Fitting a nanobody to the helical face of a sensor kinase

The surface this nanobody covered is made mostly of helices. It has a hydrophobic patch of valine, leucine, methionine and isoleucine, bordered by acidic side chains, and beside it a stretch rich in glycine and serine where a loop can approach the backbone closely. It belongs to a multi-sensor hybrid histidine kinase from Pseudomonadota.

Target sequence: MSDADLNLLPLIDDEVIVELRDVMEDGFAELINIFLQDLPVQIEQLQGAIAQGNADDLYRVAHKLKSGCGSIGAPRLTELVRRLEQAGRQKTLEGAVELLRQAETVAGETVAGLQAQLN

Starting nanobody: EVQLVESGGGLVQPGGSLRLSCAASGGESDDAIIGWFRQAPGKEREFVAAILDFSGLTAYADSVKGRFTISADNSKNTAYLQMNSLKPEDTAVYYCAKIGYGSPIDWGQGTLVTVSS

Predicted starting complex, target first:
Amino acid sequence: MSDADLNLLPLIDDEVIVELRDVMEDGFAELINIFLQDLPVQIEQLQGAIAQGNADDLYRVAHKLKSGCGSIGAPRLTELVRRLEQAGRQKTLEGAVELLRQAETVAGETVAGLQAQLN
Amino acid sequence: EVQLVESGGGLVQPGGSLRLSCAASGGESDDAIIGWFRQAPGKEREFVAAILDFSGLTAYADSVKGRFTISADNSKNTAYLQMNSLKPEDTAVYYCAKIGYGSPIDWGQGTLVTVSS
């Protein structure tokens, strides 16, 4: 999927959010807040793995983060993290710095979108 | 579709402990949020606890924080709810659910927990 195709994915999947809110009631806000607290820690771990050339750590951290992003309804961030996971799995780190920069930008937008769901 | 079977319910005195299990079978093993919910007689179903599969991050209802612990064993397709310091107000049928992106929510049949002296 190209960079242009990435922008066709929404930042927030409204259908996932509606389902989570309906099912989790009071627990919805706690789930979102915990994800938001964890996200910057995971982004920092991706950065460290790329900086050290540690493809196995890049794969491991990206794999976990991809799953969480998908489950919370953040498809655009999910796709970027999937590409980072693939870079780690294939040990092809040449483009990983730019992928991370894109992921950091989309993560900021995703944070704002998820925070708006709490109001 | 996923089939969920809760077990571990029973009668326990206040202050006691129980461990509930939620065994999943069938369907795809995808990333999901696994949750526990409960419904007391005459009341609406309420959220108890959830675990995010990717990092093991957990969320709890305020009424159970510090007393209940959710965990998962992916090798057994099983989630657990350790319930400590049980109170009569914890009496309910407990349900587990698997909440996945793009999938209908699957509910178990429930397991009864009665906390009574």

All structures and binding effects here were computed, and none was measured. Numbering runs sequentially along each chain, without an antibody scheme, and residues belong to the nanobody unless labelled as the target's. Each mutant was built on and compared with the baseline, the best design up to that point.

The first mutant paired F54L in CDR2 with S103K in CDR3, and predicted binding was essentially unchanged. F54 had rested against target K64, S67 and G68, whereas the smaller leucine kept only S67. Lysine, like the serine before it, just grazed target E19, so the opposite charges formed no salt bridge. The baseline stayed.

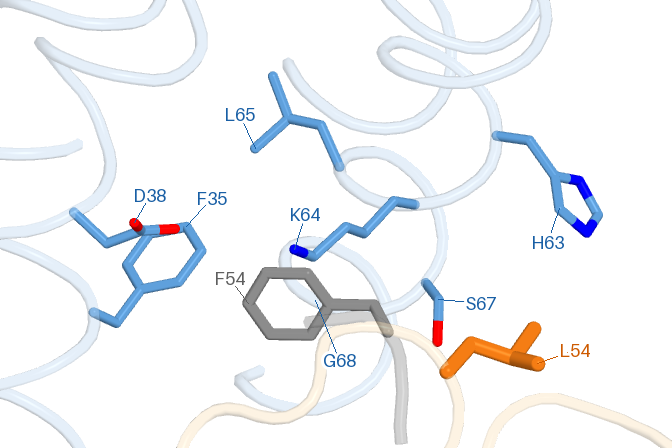
F54L near target K64, S67 and G68, with the old side chain gray, the new one orange and target residues blue. Dashes in these pictures mark polar contacts in a single prediction; the text counts only contacts that most of the models share.

Two CDR3 substitutions, I99Y and P104Y, reduced predicted binding. Y99 added target L20 to the contact isoleucine had made with target V23, but Y104 found no lasting partner. Meanwhile D31 and F54 both let go of target S67, suggesting that the added bulk disturbed the neighbouring loops.

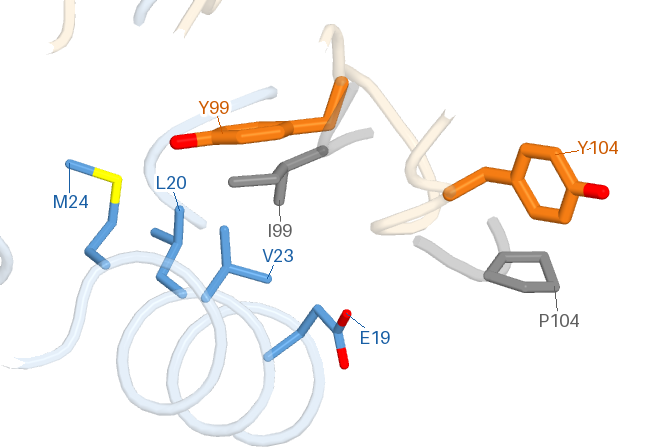
I99Y and P104Y beside target E19, L20 and V23.

With G100L and I105F, also in CDR3, predicted binding was about the same. Phenylalanine covered target E19 and V23 as isoleucine had, and L100 only brushed target S71. D31 and F54 again lost target S67, so that loss alone probably did not explain the previous result. Neither substitution was kept.

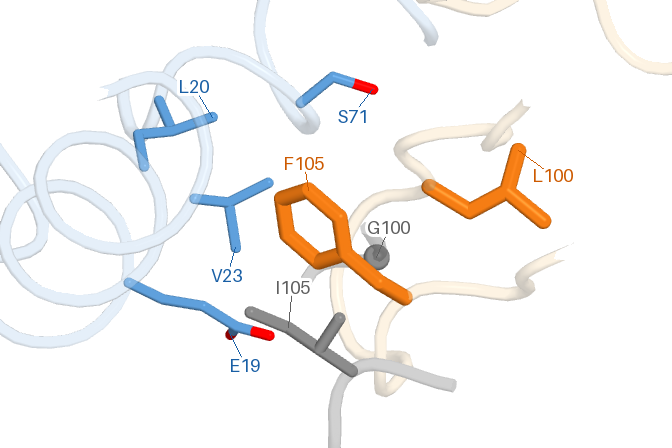
I105F and G100L near target E19, V23 and S71.

Combining D30E in CDR1 with F54Y in CDR2 improved predicted binding. D30 had lacked a stable contact, but E30 hydrogen-bonded through its backbone to target S67, while A32 replaced D31 against that serine. Y54 kept the ring's contacts with target K64 and G68, added target Q42, and hydrogen-bonded to target D38, as a tyrosine hydroxyl readily can. Either substitution may have contributed, and both entered the baseline.

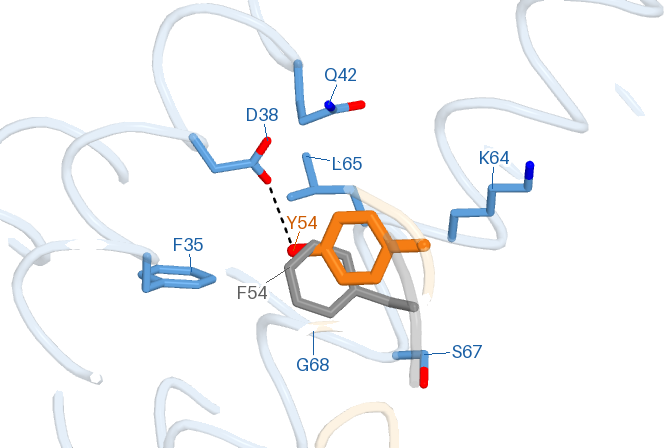
F54Y among target D38, Q42, K64 and G68.

D31F and A32Q in CDR1, Y54S in CDR2 and I99T in CDR3 together reduced predicted binding sharply. Serine gave up nearly everything the tyrosine had touched, and the more polar T99 no longer held target V23. F31 found no partner, and Q32 lost alanine's backbone hydrogen bond to target S71. Stripping packing from two separate sites was a plausible cause.

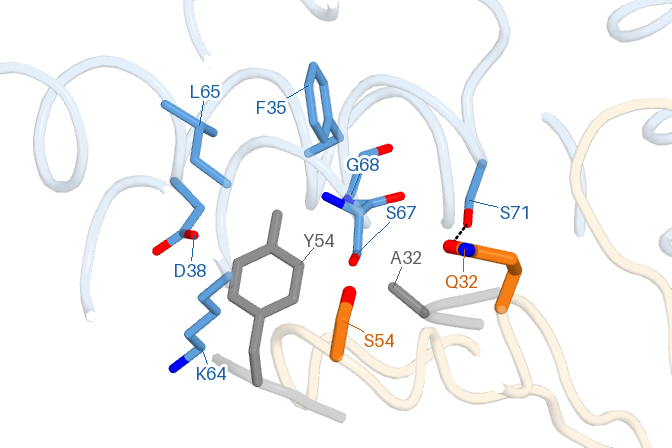
Y54S and A32Q near target D38, K64, S67 and S71.

A run of CDR3 substitutions, S103G, P104R and I105T, greatly improved predicted binding and became the new baseline. Their own contacts explained little: G103 lay loosely near target V16, E19, G70 and S71, R104 had no consistent partner, and T105 kept isoleucine's contact with target V23. The framework, however, gained packing between F37 and target M24, and a salt bridge from R45 to target E25. Adding a glycine and removing a proline may have let the loop settle differently. In this design, the backbones of G100 and G102 hydrogen-bonded to target S71 and G70, respectively.

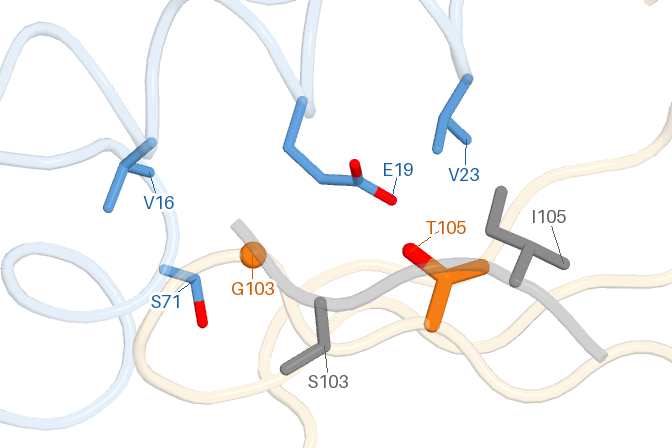
I105T and S103G near target V16, E19, V23 and S71, with the old binder overlaid on the new pose.

Predicted binding was greatly reduced by I33S in CDR1, L52I in CDR2 and G100K in CDR3. Previously I33 had packed against target L31 and S71, L52 against target I34 and D38, and G100 had bonded to target S71. The mutant could not be placed reliably on the target, so its contacts offered no explanation.

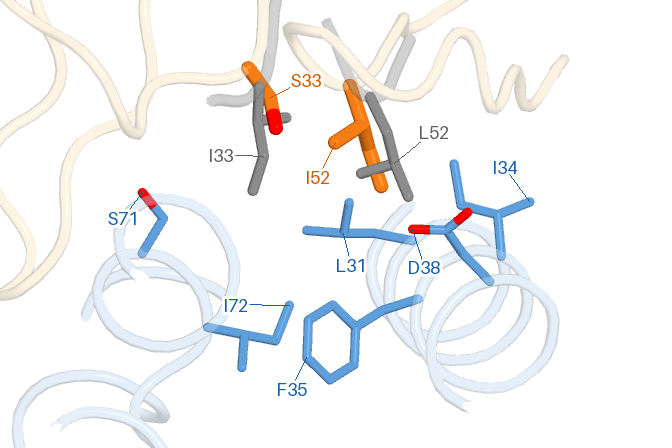
L52I and I33S near target L31, I34, D38 and S71, with the mutant overlaid on the earlier pose.

A32V in CDR1, with I99V and G103Q in CDR3, also left predicted binding much reduced. I99 had lain against target L20, V23 and M24, and valine, one carbon shorter, scarcely reached that patch. V32 lost alanine's contact with target S67, Q103 only skimmed target E19, and the G100 bond to target S71 disappeared. Even modest size changes seemed to matter at this close-fitting surface.

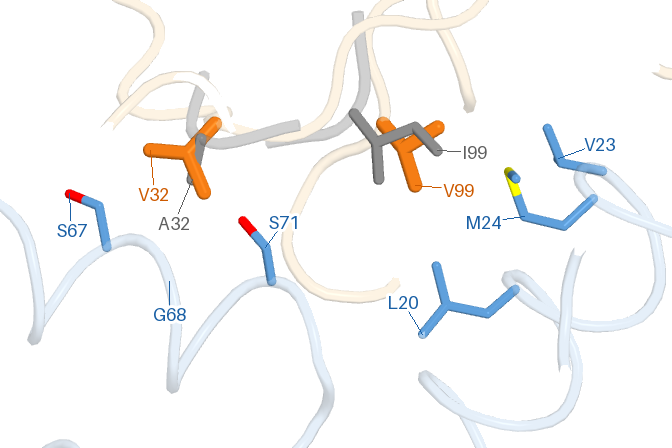
I99V and A32V near target L20, V23, M24 and S67.

The conservative pair E30D in CDR1 and L57I in CDR2 left predicted binding effectively unchanged. The shorter aspartate lost the hydrogen bond that E30 now made to target H63, and I57 kept target I34 and D38 while releasing Q37. Those lost contacts were apparently dispensable, and the baseline stood.

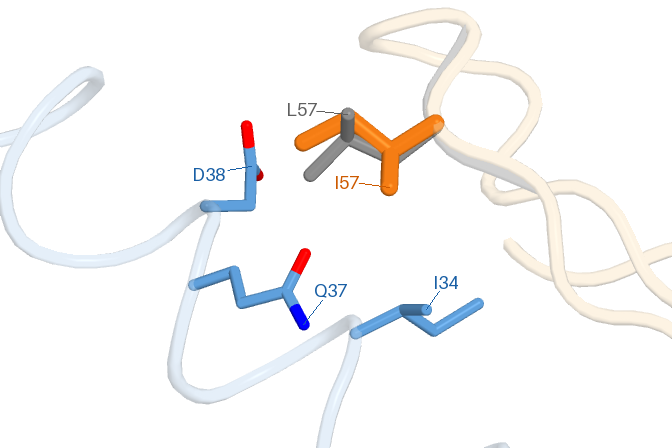
L57I beside target I34, Q37 and D38.

A50Y in CDR2 and G102P in CDR3 produced a large reduction in predicted binding. Where alanine had hardly made contact, Y50 packed against target M24, E30 and L31 and hydrogen-bonded to the target backbone. But proline, which has no amide hydrogen and little freedom to turn, lost the backbone bond between G102 and target G70. The R45 salt bridge went too. Whether the tyrosine was helping or crowding the interface could not be separated out.

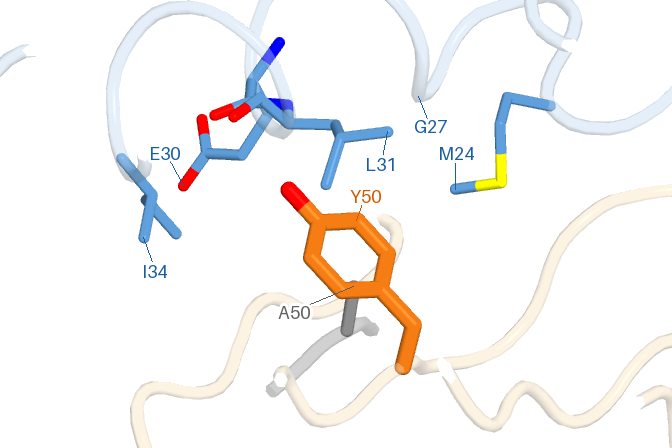
A50Y against target M24, E30 and L31.

For I33N in CDR1, Y54K in CDR2, and G100L and G103N in CDR3, predicted binding was strongly reduced. The nanobody shifted, and the polar N33 lost isoleucine's packing on target L31. K54 traded the tyrosine's broad contacts for a hydrogen bond to target H63. L100 met target L20 in place of bonding to S71, and N103 made no steady contact. G100L had been tolerated earlier, though with different neighbours and before the baseline had that bond.

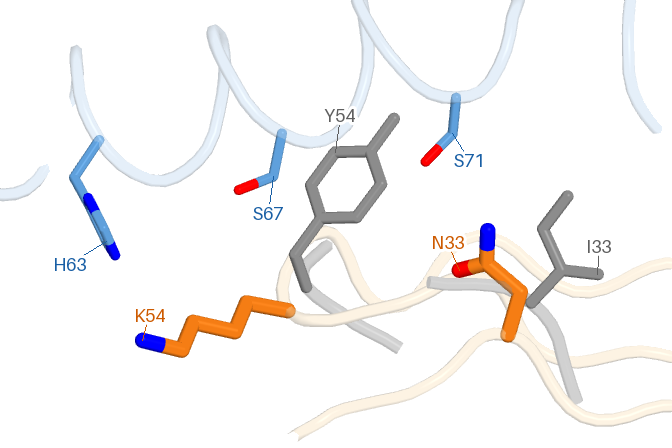
Y54K and I33N near target H63, S67 and S71, with the old binder overlaid on the new pose.

L57I and T58N in CDR2, alongside I99R and Y101Q in CDR3, reduced predicted binding. The CDR2 contacts stayed as they were. R99 formed a salt bridge with target E19 and hydrogen bonds to the target backbone, but gave up target V23 and M24. Q101 moved from tyrosine's partners, target G70 and T78, to K66 and S67. Both G100 and G102 lost their backbone bonds, which the new polar contacts apparently could not make up for.

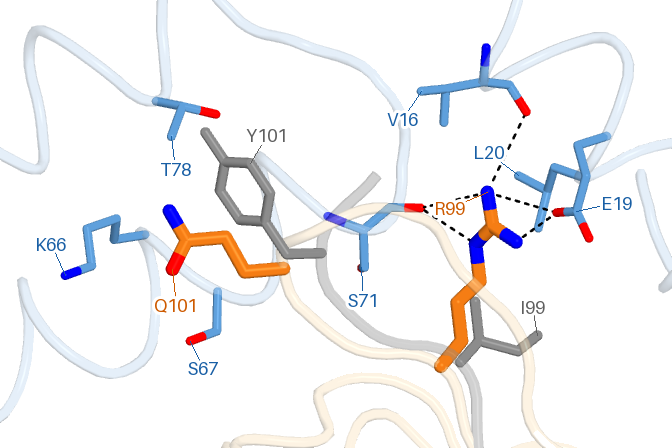
I99R and Y101Q near target E19, L20, K66 and S67.

Predicted binding was heavily reduced when L52G, Y54F and L57I in CDR2 were combined with Y101W in CDR3. F54 lost the hydrogen bond to target D38 but still packed extensively, and I57 and W101 kept their predecessors' contacts. Glycine, however, removed the leucine's packing on target I34 and D38, making it the likeliest culprit. I33 also slipped off target S71.

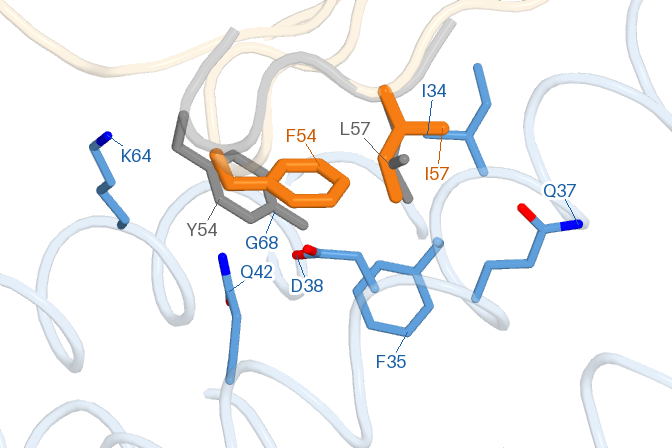
Y54F and L57I near target I34, D38, Q42 and K64.

L57A, T58S and A59G in CDR2, together with Y101D in CDR3, improved predicted binding, and all four were carried forward. Each side chain shrank. A57 kept only target D38, S58 remained peripheral, G59 eased away from target E30 and I34, and D101 lost tyrosine's packing on target G70 and T78. Elsewhere, L52 reached target F35, R45 packed against target E25, and the Y60 backbone bonded to target E30. Trimming may have allowed a closer fit, even though Y54 lost its hydrogen bond to target D38.

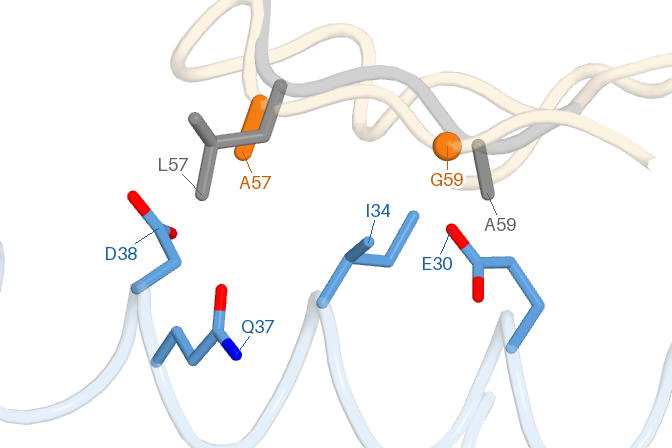
L57A and A59G beside target E30, I34 and D38.

The CDR2 pair L52W and S55K reduced predicted binding by a wide margin. Tryptophan kept leucine's contacts with target I34 and F35 but exchanged D38 for G68. K55 lay against target D38 and Q42 without forming a salt bridge, and the serine's hydrogen bond to D38 was gone. F47 also lost its backbone bond to target D26, hinting that the larger residues unseated the nanobody.

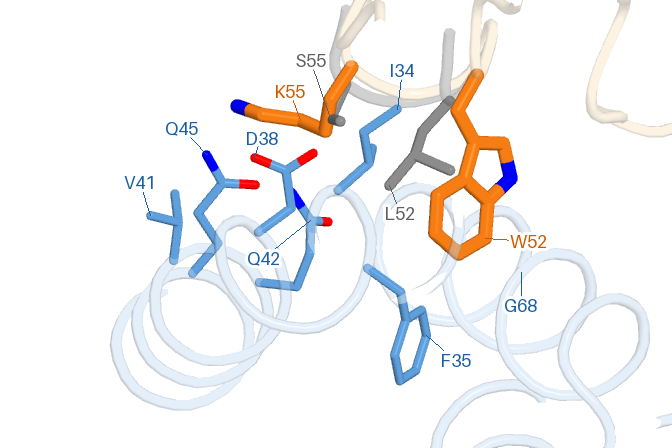
L52W and S55K near target I34, F35, D38 and Q42.

With I33S in CDR1 and A50S and S55Y in CDR2, predicted binding was again greatly reduced. The pose moved, and S33 could not replace isoleucine against target L31. S50, like alanine, made little contact, while Y55 abandoned the hydrogen bond to target D38 and leaned on target K64. The losses at 33 and 55 were both plausible causes.

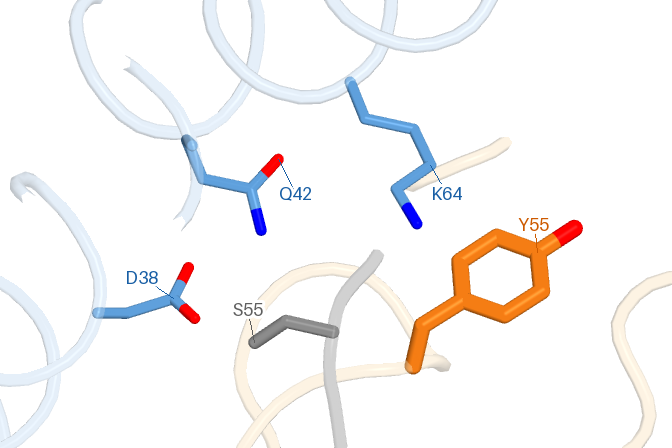
S55Y near target D38, Q42 and K64.

Y54S in CDR2, with G100S and G102P in CDR3, reduced predicted binding. S54 held target K64 but lost the ring's contacts with Q42 and G68. The backbone bonds from positions 99, 100 and 102 to target S71 and G70 all vanished, consistent with a loop shape that relied on glycine. T105 gained a hydrogen bond to target E19, evidently too little to compensate.

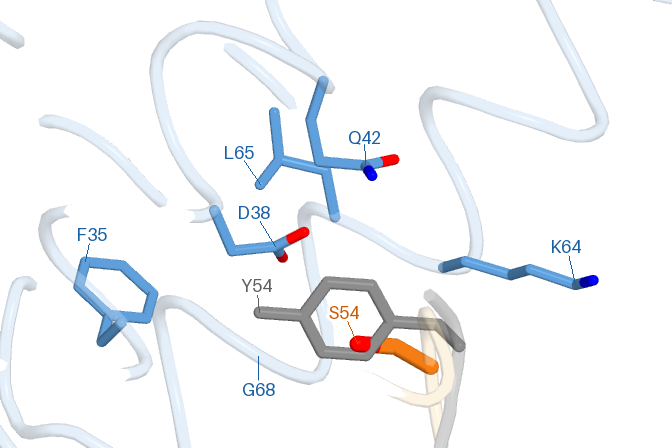
Y54S near target Q42, K64 and G68.

A32G in CDR1 plus L52S and S55E in CDR2 reduced predicted binding as well. E55 gave up serine's bond to target D38 but gained a salt bridge to target K64 and a hydrogen bond to target Q45, while S52 took over bonding to D38. The price was leucine's packing on target I34 and F35 and alanine's on target S67. Polar gains again seemed a poor exchange for hydrophobic contact.

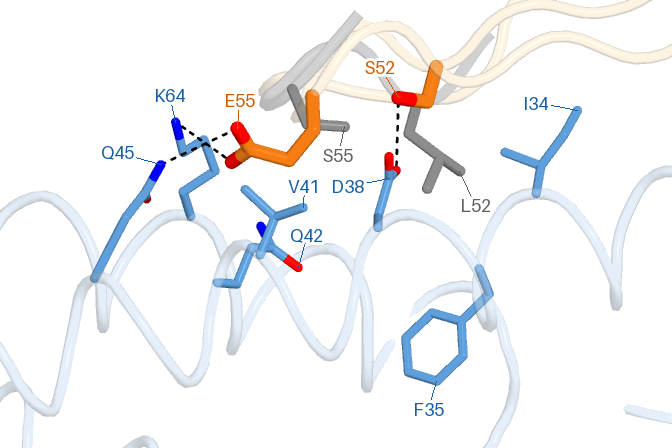
S55E and L52S near target I34, F35, D38, Q45 and K64.

The best design carried D30E, F54Y, L57A, T58S, A59G, Y101D, S103G, P104R and I105T. Its predicted binding was greatly improved over the start, and its interface was modelled with confidence.

Final nanobody: EVQLVESGGGLVQPGGSLRLSCAASGGESEDAIIGWFRQAPGKEREFVAAILDYSGASGYADSVKGRFTISADNSKNTAYLQMNSLKPEDTAVYYCAKIGDGGRTDWGQGTLVTVSS

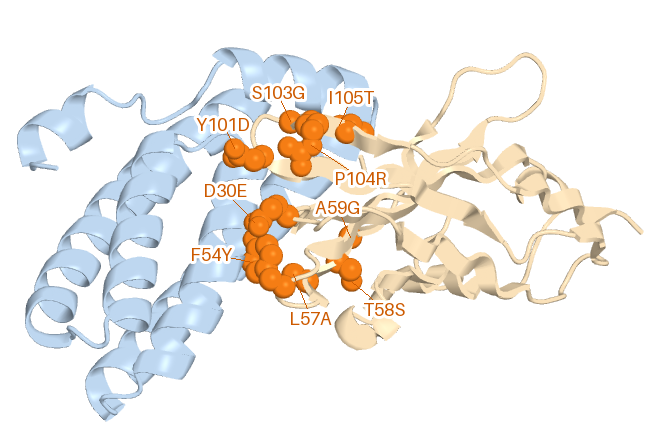
The final complex, with the target pale blue, the nanobody pale orange and side chains that differ from the start as orange spheres.

Because substitutions came in groups, the lessons for individual positions are inferences. The predictions favor medium-sized aliphatic side chains on the hydrophobic surface: I33 on target L31, L52 on target I34 and F35, and I99 on target L20 and V23. Framework F37 and F47 cover target M24, and R45 pairs with target E25. Position 54 suits tyrosine, lying across target Q42, K64 and G68, although leucine was tolerated early on.

Elsewhere the predictions favor small residues: A32 against target S67, S55 bonding to target D38, compact side chains at 57 to 59, and glycines at 100, 102 and 103, where CDR3 runs past target G70 and S71. They argue against shrinking the hydrophobic anchors or making them polar, adding bulk at 52 or 55, putting proline at 102, and pursuing a new salt bridge at the expense of existing packing and backbone hydrogen bonds.